Interviewer: The target is a blue-light sensor of the FAD-using family, from Paracoccus: MNAHSFVLYRSETSLTPKSDVTRAMIGCARRSNLEQSLTGFLHHDDGIFFHWLEGDGDNLSLTMERIGRDPRHRNLVTLASGPLPQRRFPDCPMGYSTQSDYSLLRWMADHAVTVREQSAYAMALLSFLEERAGTPGHCQTGSQPSRSIWRAKASM

The starting design is a 76-residue minibinder: MTIRFPKFGATVTLFDDDTLELRVRGRTVTVRLRDDEPPRIRVPANDPDEEPIVLRAMKVGAVVVIVLNDLAVVRL

Predicted complex (target, then binder):
């Protein structure tokens, strides 16, 4: 019965962007998110994870407890959380981008982003993540096979 | 130019030669800004209940972005 909820957090990680270990983590997170009907986007930049997760409030809470205990990152800071009327990443079970795709600092410079408080930082970060999700290739593994399958079935 | 981050008791100064100076927690750290590789300064926590101070900065043409933890300043 609950409306959706969201959490936006940052954390520090020693994982290398796009390494085999990191890709395995993303794959596991994507499968778990599909099972829990969660969607979101992870940006991996300069040793930092920036992550938006959204979906059913109970499933999100359980997932955030698991994330908080994960030894692959530390110093987790929740930047924003709350109710969410509509999903922001509805077709993206686990999006992923890194600074080599587009760095957050470069984006802030390009858009003249100045923020003086955490809530404004969270809003700017969400805009950045939404742009990443709208760029082809960052949600592709979850979307591309599903779209092909659905279109083939619909045309039959 | 000088930018104050009162939340952290920090001051960042950008000099004309693209030298960036961070003053925080009784320390002074300097780096040079680069277009292709942003410098990063990490000042560790003195106590377990402090967070580290992480400054990241980049120059893109005439624009400078400076991020200190969750606060950001962009200058044209």
């Amino acid at each position: 019965m609950n409306a959706h909820s969201f959490v936006l957090y940052r954390s520090e990680t020693s994982l290398t962007p796009k390494s085999d270990v990191t890709r395995a983590m993303i794959g596991c997170a994507r499968r778990s998110n599909l099972e829990q009907s969660l969607t979101g986007f992870l940006h991996h930049d300069d040793g930092i994870f920036f992550h938006w997760l959204e979906g059913d409030g109970d499933n999100l809470s359980l997932t955030m407890e698991r994330i908080g205990r994960d030894p692959r990152h530390r110093n987790l800071v929740t930047l924003a959380s709350g109710p969410l009327p509509q999903r922001r990443f509805p077709d993206c079970p686990m999006g992923y981008s890194t600074q080599s795709d587009y760095s957050l600092l470069r984006w802030m410079a390009d858009h003249a982003v100045t923020v003086r408080e955490q809530s404004a930082y969270a809003m700017a970060l969400l805009s950045f993540l939404e742009e990443r999700a709208g760029t082809p290739g960052h949600c592709q593994t979850g979307s591309q096979p599903s779209r092909s399958i659905w279109r083939a079935k619909a045309s039959m | 130019m000088t930018i104050r981050f009162p939340k952290f008791g920090a001051t960042v100064t950008l000099f004309d030669d693209d030298t960036l100076e961070l003053r925080v927690r009784g320390r002074t750290v300097t780096v040079r800004l680069r277009d292709d590789e942003p410098p990063r300064i990490r000042v560790p926590a003195n106590d377990p209940d402090e967070e580290p101070i992480v400054l990241r900065a980049m120059k893109v043409g005439a624009v400078v972005v400076i991020v200190l933890n969750d606060l950001a300043v962009v200058r044209l």

Where do they meet?

Designer: On a patch of target helices, strands and loops. The binder's Met58, Val60, Val65 and Val67 cover a helix carrying the target's Leu105 and Ala109, while its last strand runs along the target's loop from Ala112 to Glu117. Salt bridges join the binder's Arg40 to Asp46, Arg42 to Glu12, and both Glu51 and Asp70 to Arg10. All structures and binding changes here are computed, not measured. Each design is compared with the best so far, the parent sequence.

Interviewer: What does E51W do, in a binder loop?

Designer: It is predicted to bind far more weakly. Glu51 pairs with the target's Arg10, whereas tryptophan lies against the target's Asn75 and Val77. The binder's Arg56 gains a salt bridge to Asp45, but a bulky ring in place of a small charged group seems to suit this loop poorly.

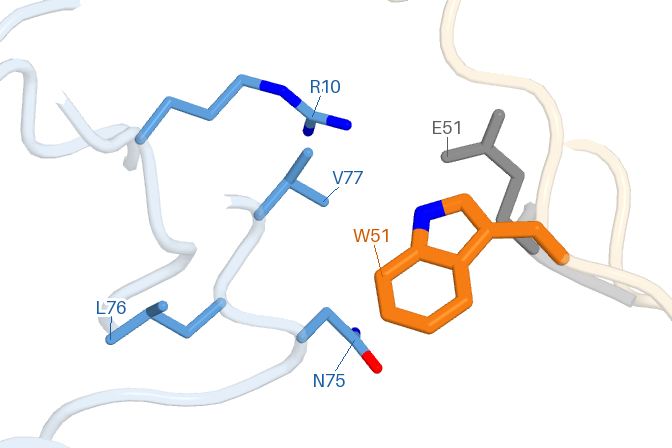
E51W near the target's Arg10, Asn75 and Val77, with the old side chain gray, the new one orange and target residues blue. Throughout, dashed lines are the polar contacts of just the one model drawn; the text counts only contacts that most of the models share.

Interviewer: And L71I, on the last strand?

Designer: Predicted affinity rises, and this becomes the parent sequence. Isoleucine touches the target's Arg116 and Glu117 just as leucine does, and the binder's Asp70 now reaches Gln118. Side chains that branch near the backbone favor strands, which may help this segment settle.

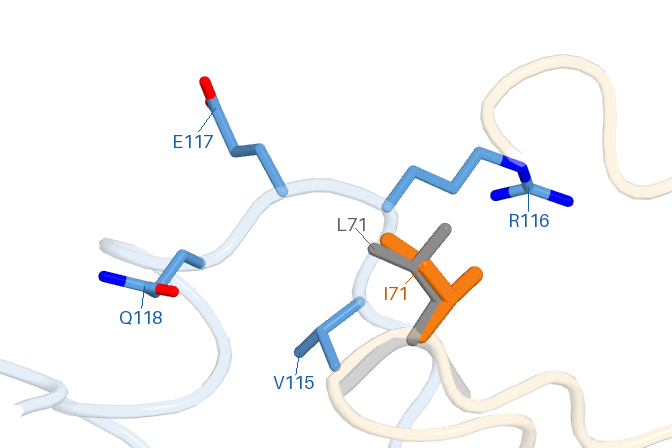
L71I beside the target's Val115, Arg116, Glu117 and Gln118.

Interviewer: How does R4T fare, on the first strand?

Designer: It ranks about level, so it is not kept. Neither arginine nor threonine makes a steady target contact here.

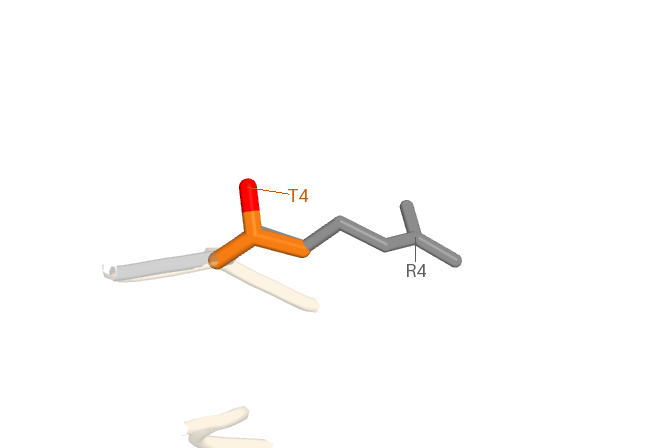
R4T, with no target residue close enough to draw.

Interviewer: What about I71N?

Designer: Predicted affinity holds steady, and Ile71 stays. Asparagine gives up the packing on the target's Glu117 but hydrogen-bonds to the backbone of Arg116, as the binder's Arg4 now also does. Meanwhile the binder's Asp70 loses its bridge to Arg10, and Val65 leaves Met108. Gains and losses plausibly cancel.

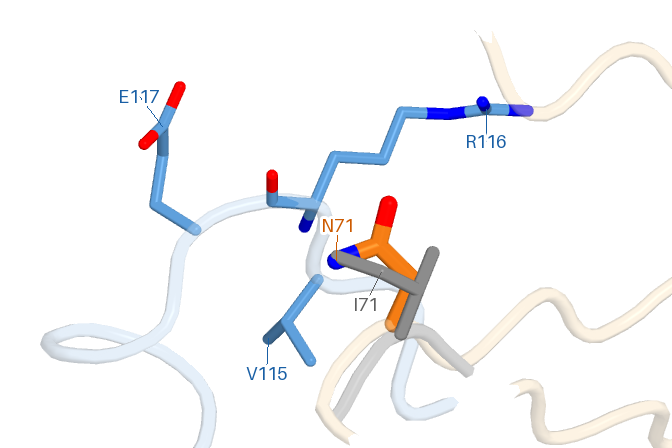
I71N beside the target's Val115, Arg116 and Glu117.

Interviewer: What happens with N69Y, in the loop before that strand?

Designer: The design ranks far lower. Asn69 only grazes the target's Arg10 and Tyr121, while tyrosine presses against Arg10 and hydrogen-bonds to Glu12. Yet the binder's Asp70 loses Gln118, and Ile71 loses Glu117. The ring may gain its contacts by displacing its neighbors.

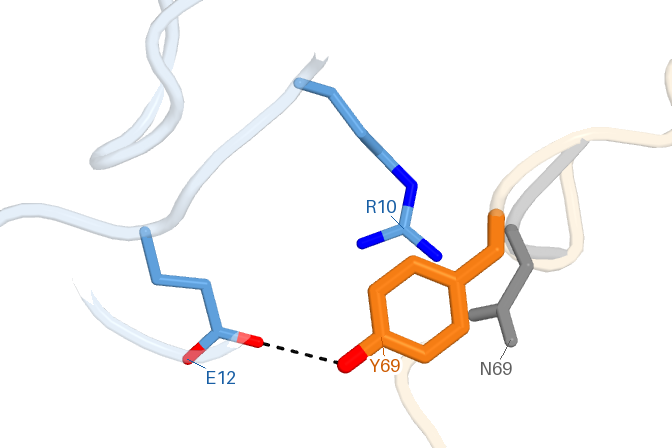
N69Y with the target's Arg10 and Glu12.

Interviewer: How about V24A+I71R+A72D?

Designer: It scores about even with the parent sequence and is set aside. Binder position 24 stays out of contact. Arg71 hydrogen-bonds to the target's Gln118 and pairs backbones with Glu117. Ala72 rests on the target's Met108 and pairs backbones with Val115, and Asp72 trades both for a salt bridge with Arg116. Elsewhere the binder's Glu51 loses Arg10 and Val63 leaves Ala109, so the interface is rearranged without net gain.

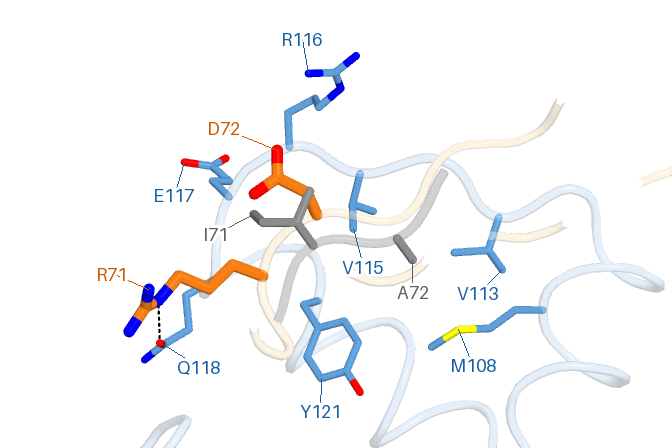
I71R and A72D among the target's Met108, Val115, Arg116, Glu117 and Gln118.

Interviewer: And E50D+I71N+A72D?

Designer: This one outperforms the parent sequence in silico, and all three changes carry forward. Binder position 50 has no steady contact either way. Asn71 hydrogen-bonds to the backbone of the target's Arg116 and Gln118, and pairs its own backbone with Glu117. Asp72 again bridges to Arg116, while the binder's Val67 and Asp70 gain contacts with Tyr121. The Glu51 bridge to Arg10 disappears, so its loss probably does not fully explain E51W. Since I71N alone is neutral, the changes may cooperate, but none can take sole credit.

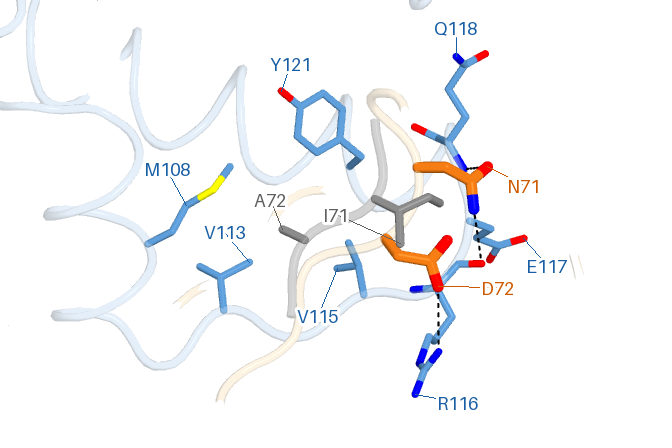
I71N and A72D along the target's Val115, Arg116, Glu117 and Gln118.

Interviewer: From there, what does D72L do?

Designer: Predicted affinity falls sharply. Leucine still touches the target's Arg116 but cannot pair with its charge. The binder's Arg4 and Asn71 also lose their hydrogen bonds to that residue, and Val65 comes off Leu105. This suggests that in the present arrangement the aspartate holds the surrounding contacts in place.

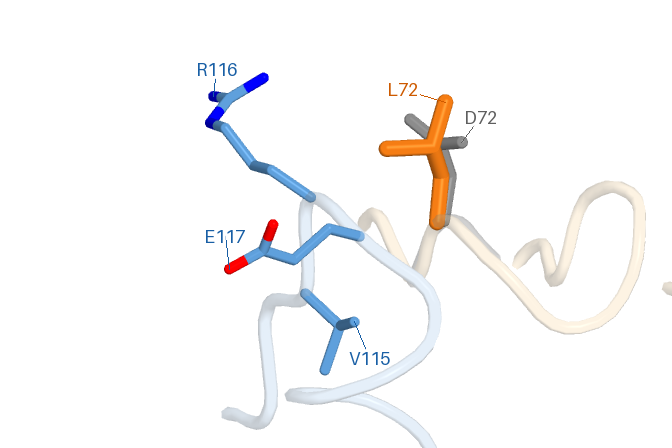
D72L beside the target's Val115, Arg116 and Glu117.

Interviewer: What does R4T do in this background?

Designer: The ranking hardly moves, and Arg4 stays. The position now hydrogen-bonds to the target's Arg116, but through the binder's backbone, which threonine supplies equally well.

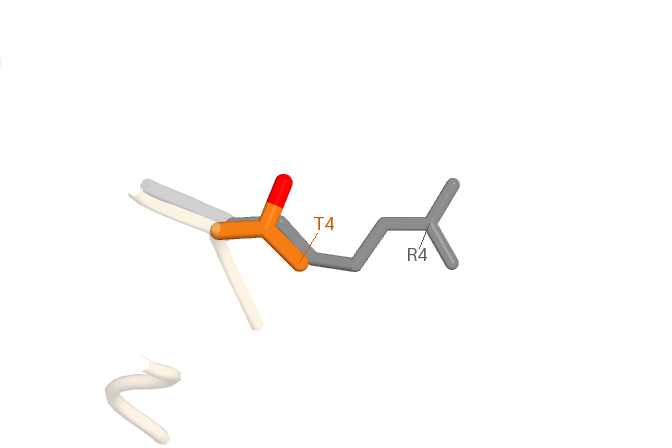
R4T, shown without target residues because none is near enough.

Interviewer: And I66L, on the next-to-last strand?

Designer: It is predicted to bind about as tightly, and is not adopted. Although its neighbors Val65 and Val67 face the target, neither side chain at 66 makes steady contact, consistent with the way side chains alternate along a strand.

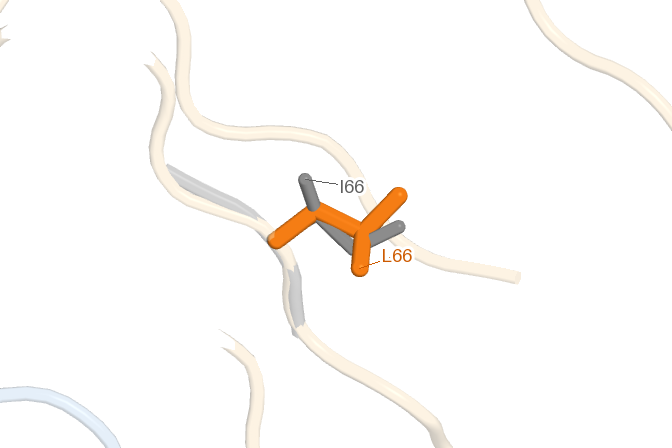
I66L, with no target residue within drawing range.

Interviewer: What comes of P6T+M58W+N71Y?

Designer: It scores far below the parent sequence, with no reliable placement on the target. In the parent sequence, Pro6 has no steady contact, Met58 lies on the target's Leu105 and Arg106, and Asn71 bonds to the target's loop backbone. Large rings could crowd either contact site, but the cause cannot be singled out.

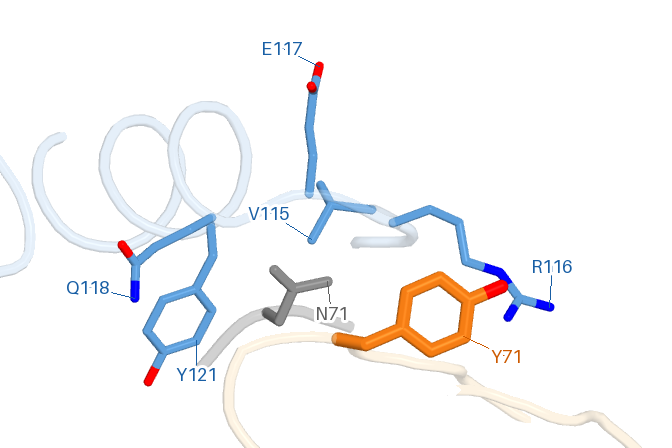
N71Y, laid onto the parent sequence's pose, near the target's Arg116, Glu117, Gln118 and Tyr121.

Interviewer: What about R27Q, on the fourth strand?

Designer: Predicted affinity is essentially unchanged, and the parent sequence stands. The change removes a positive charge at a position that does not steadily touch the target before or after.

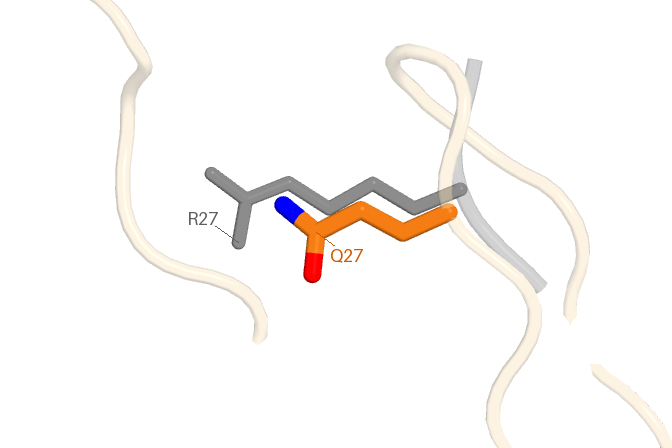
R27Q, with no target residue close enough to show.

Interviewer: And together, as R4T+R27Q+I66L?

Designer: They rank alongside the parent sequence and are not kept. Thr4 retains the backbone bond to the target's Arg116, and the others stay out of contact. Combining these neutral changes reveals no hidden benefit.

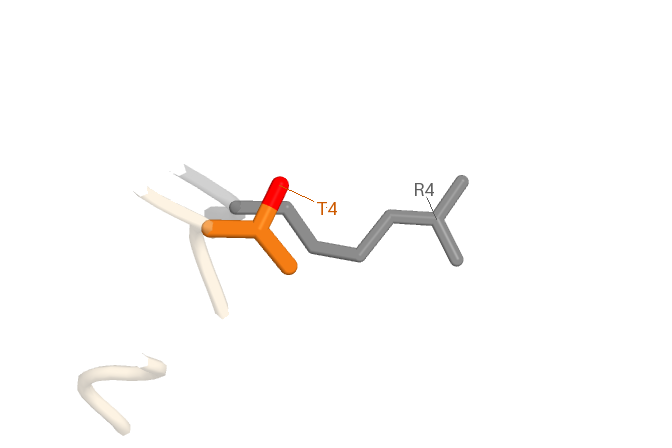
R4T from the combined design, with no target residue near enough to draw.

Interviewer: How does V60I+D70K+R75K do?

Designer: It underperforms heavily in silico, and its position on the target is uncertain. In the parent sequence, Val60 sits on the target's Arg106 and Ala109, Asp70 bridges to Arg10 and hydrogen-bonds to Tyr121, and Arg75 bonds to the backbone of Ala109. Lysine at 70 would put a positive charge beside Arg10, making it a reasonable suspect, though the other changes may contribute.

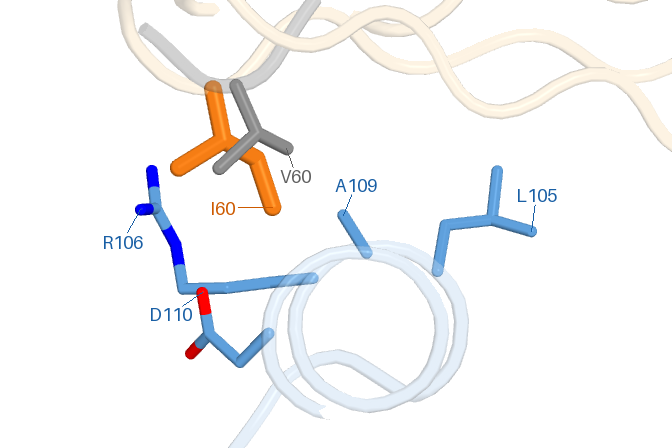
V60I, laid onto the parent sequence's pose, near the target's Leu105, Arg106, Ala109 and Asp110.

Interviewer: What about F15R, on the second strand?

Designer: It scores about the same, so Phe15 remains. Swapping an aromatic ring for a charge is chemically drastic, but neither residue engages the target.

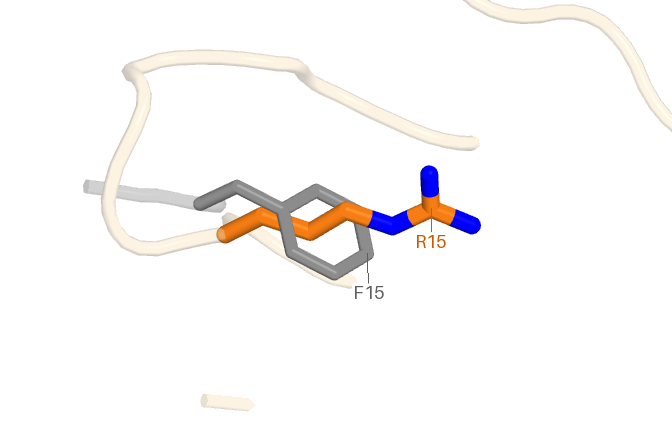
F15R, with no target residue in drawing range.

Interviewer: And P39A, on the fifth strand?

Designer: The design is predicted to bind more tightly and becomes the parent sequence. Neither proline nor alanine steadily touches the target, but nearby the binder's Asp36 gains a salt bridge with Arg106, and Pro38 comes against Asp46. Removing proline's ring may free the backbone enough for those neighbors to reach.

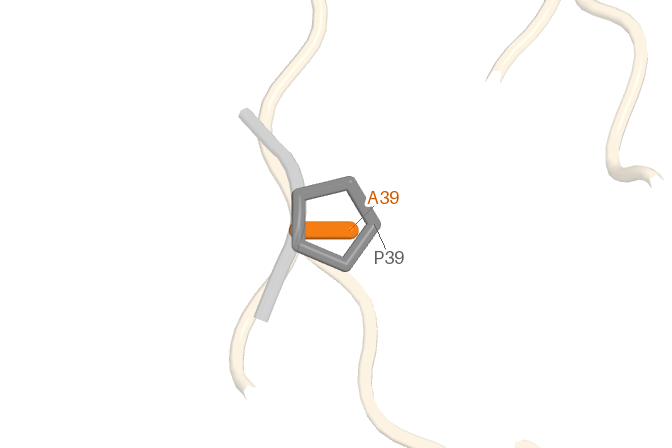
P39A, with no target residue close enough to be drawn.

Interviewer: What does I3V+F5L+R56G give?

Designer: Predicted affinity falls steeply, and no dependable pose emerges. In the parent sequence, Ile3 and Phe5 only brush the target's Arg116, whereas Arg56 bridges to Asp45 and Asp46 and lies across Ile48 and Leu105. Glycine removes that whole side chain and can destabilize a strand. That seems the likeliest cause, though it is not isolated.

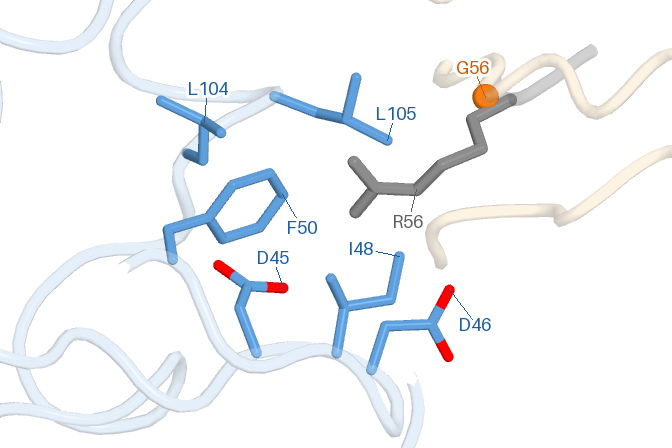
R56G, laid onto the parent sequence's pose, near the target's Asp45, Asp46, Ile48 and Leu105.

Interviewer: And R56Q+D72F+R75H?

Designer: It ranks lower, and is dropped. Gln56 loses the bridges to the target's Asp45 and Asp46 and only skims Ile48 and Leu105. Phe72 touches Arg116 without pairing with its charge, and the binder's Arg4 and Asn71 lose their bonds there. His75 moves its hydrogen bond from the backbone of the target's Ala109 to that of Val113. The lost charge pairs probably matter, but their shares cannot be separated.

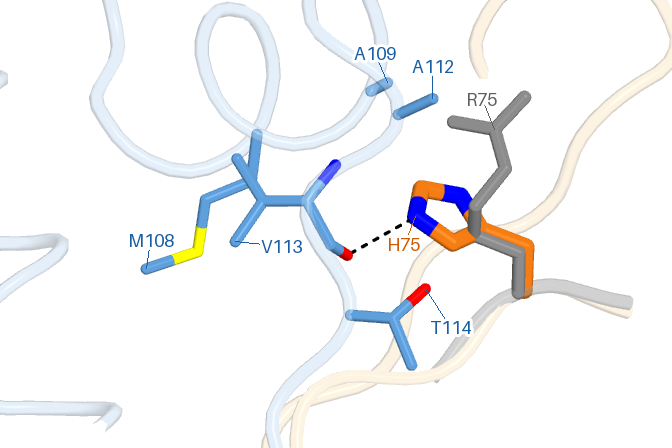
R75H near the target's Ala109, Ala112 and Val113.

Interviewer: Which design comes out best overall?

Designer: The one carrying P39A+E50D+L71N+A72D, which ranks far higher than the start and has a confidently predicted interface: MTIRFPKFGATVTLFDDDTLELRVRGRTVTVRLRDDEPARIRVPANDPDDEPIVLRAMKVGAVVVIVLNDNDVVRL

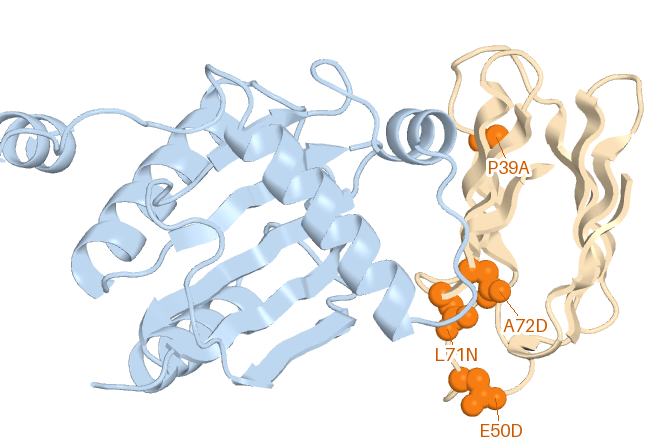
The final complex, with the target pale blue, the binder pale orange and side chains that differ from the start as orange spheres.

Interviewer: So what does this target want from a binder?

Designer: The predictions favor a nonpolar center ringed by matched charges. The binder's Met58, Val60, Val65 and Val67 cover the target's helix around Leu105 and Ala109. Val73 lies against Met108 and Tyr121, and takes over the backbone pairing with Val115 that Ala72 makes at the start.

Around that center, the target's Asp45, Asp46 and Glu12 suit arginines at binder positions 40, 42 and 56, while its Arg106, Arg10 and Arg116 suit aspartates at 36, 70 and 72. Asp72 has the most direct support from a single change. Beside it, asparagine at 71 bonds to the target's loop backbone, and alanine is favored over proline at 39.

The predictions argue against bulky aromatics at 51 and 69 and against a nonpolar replacement for Asp72. Less certainly, since these changes come in groups, they discourage removing Arg56, reversing the charge at 70, or putting large rings at 58 and 71. Positions 4, 15, 27 and 66 tolerate the substitutions tried but gain nothing from them.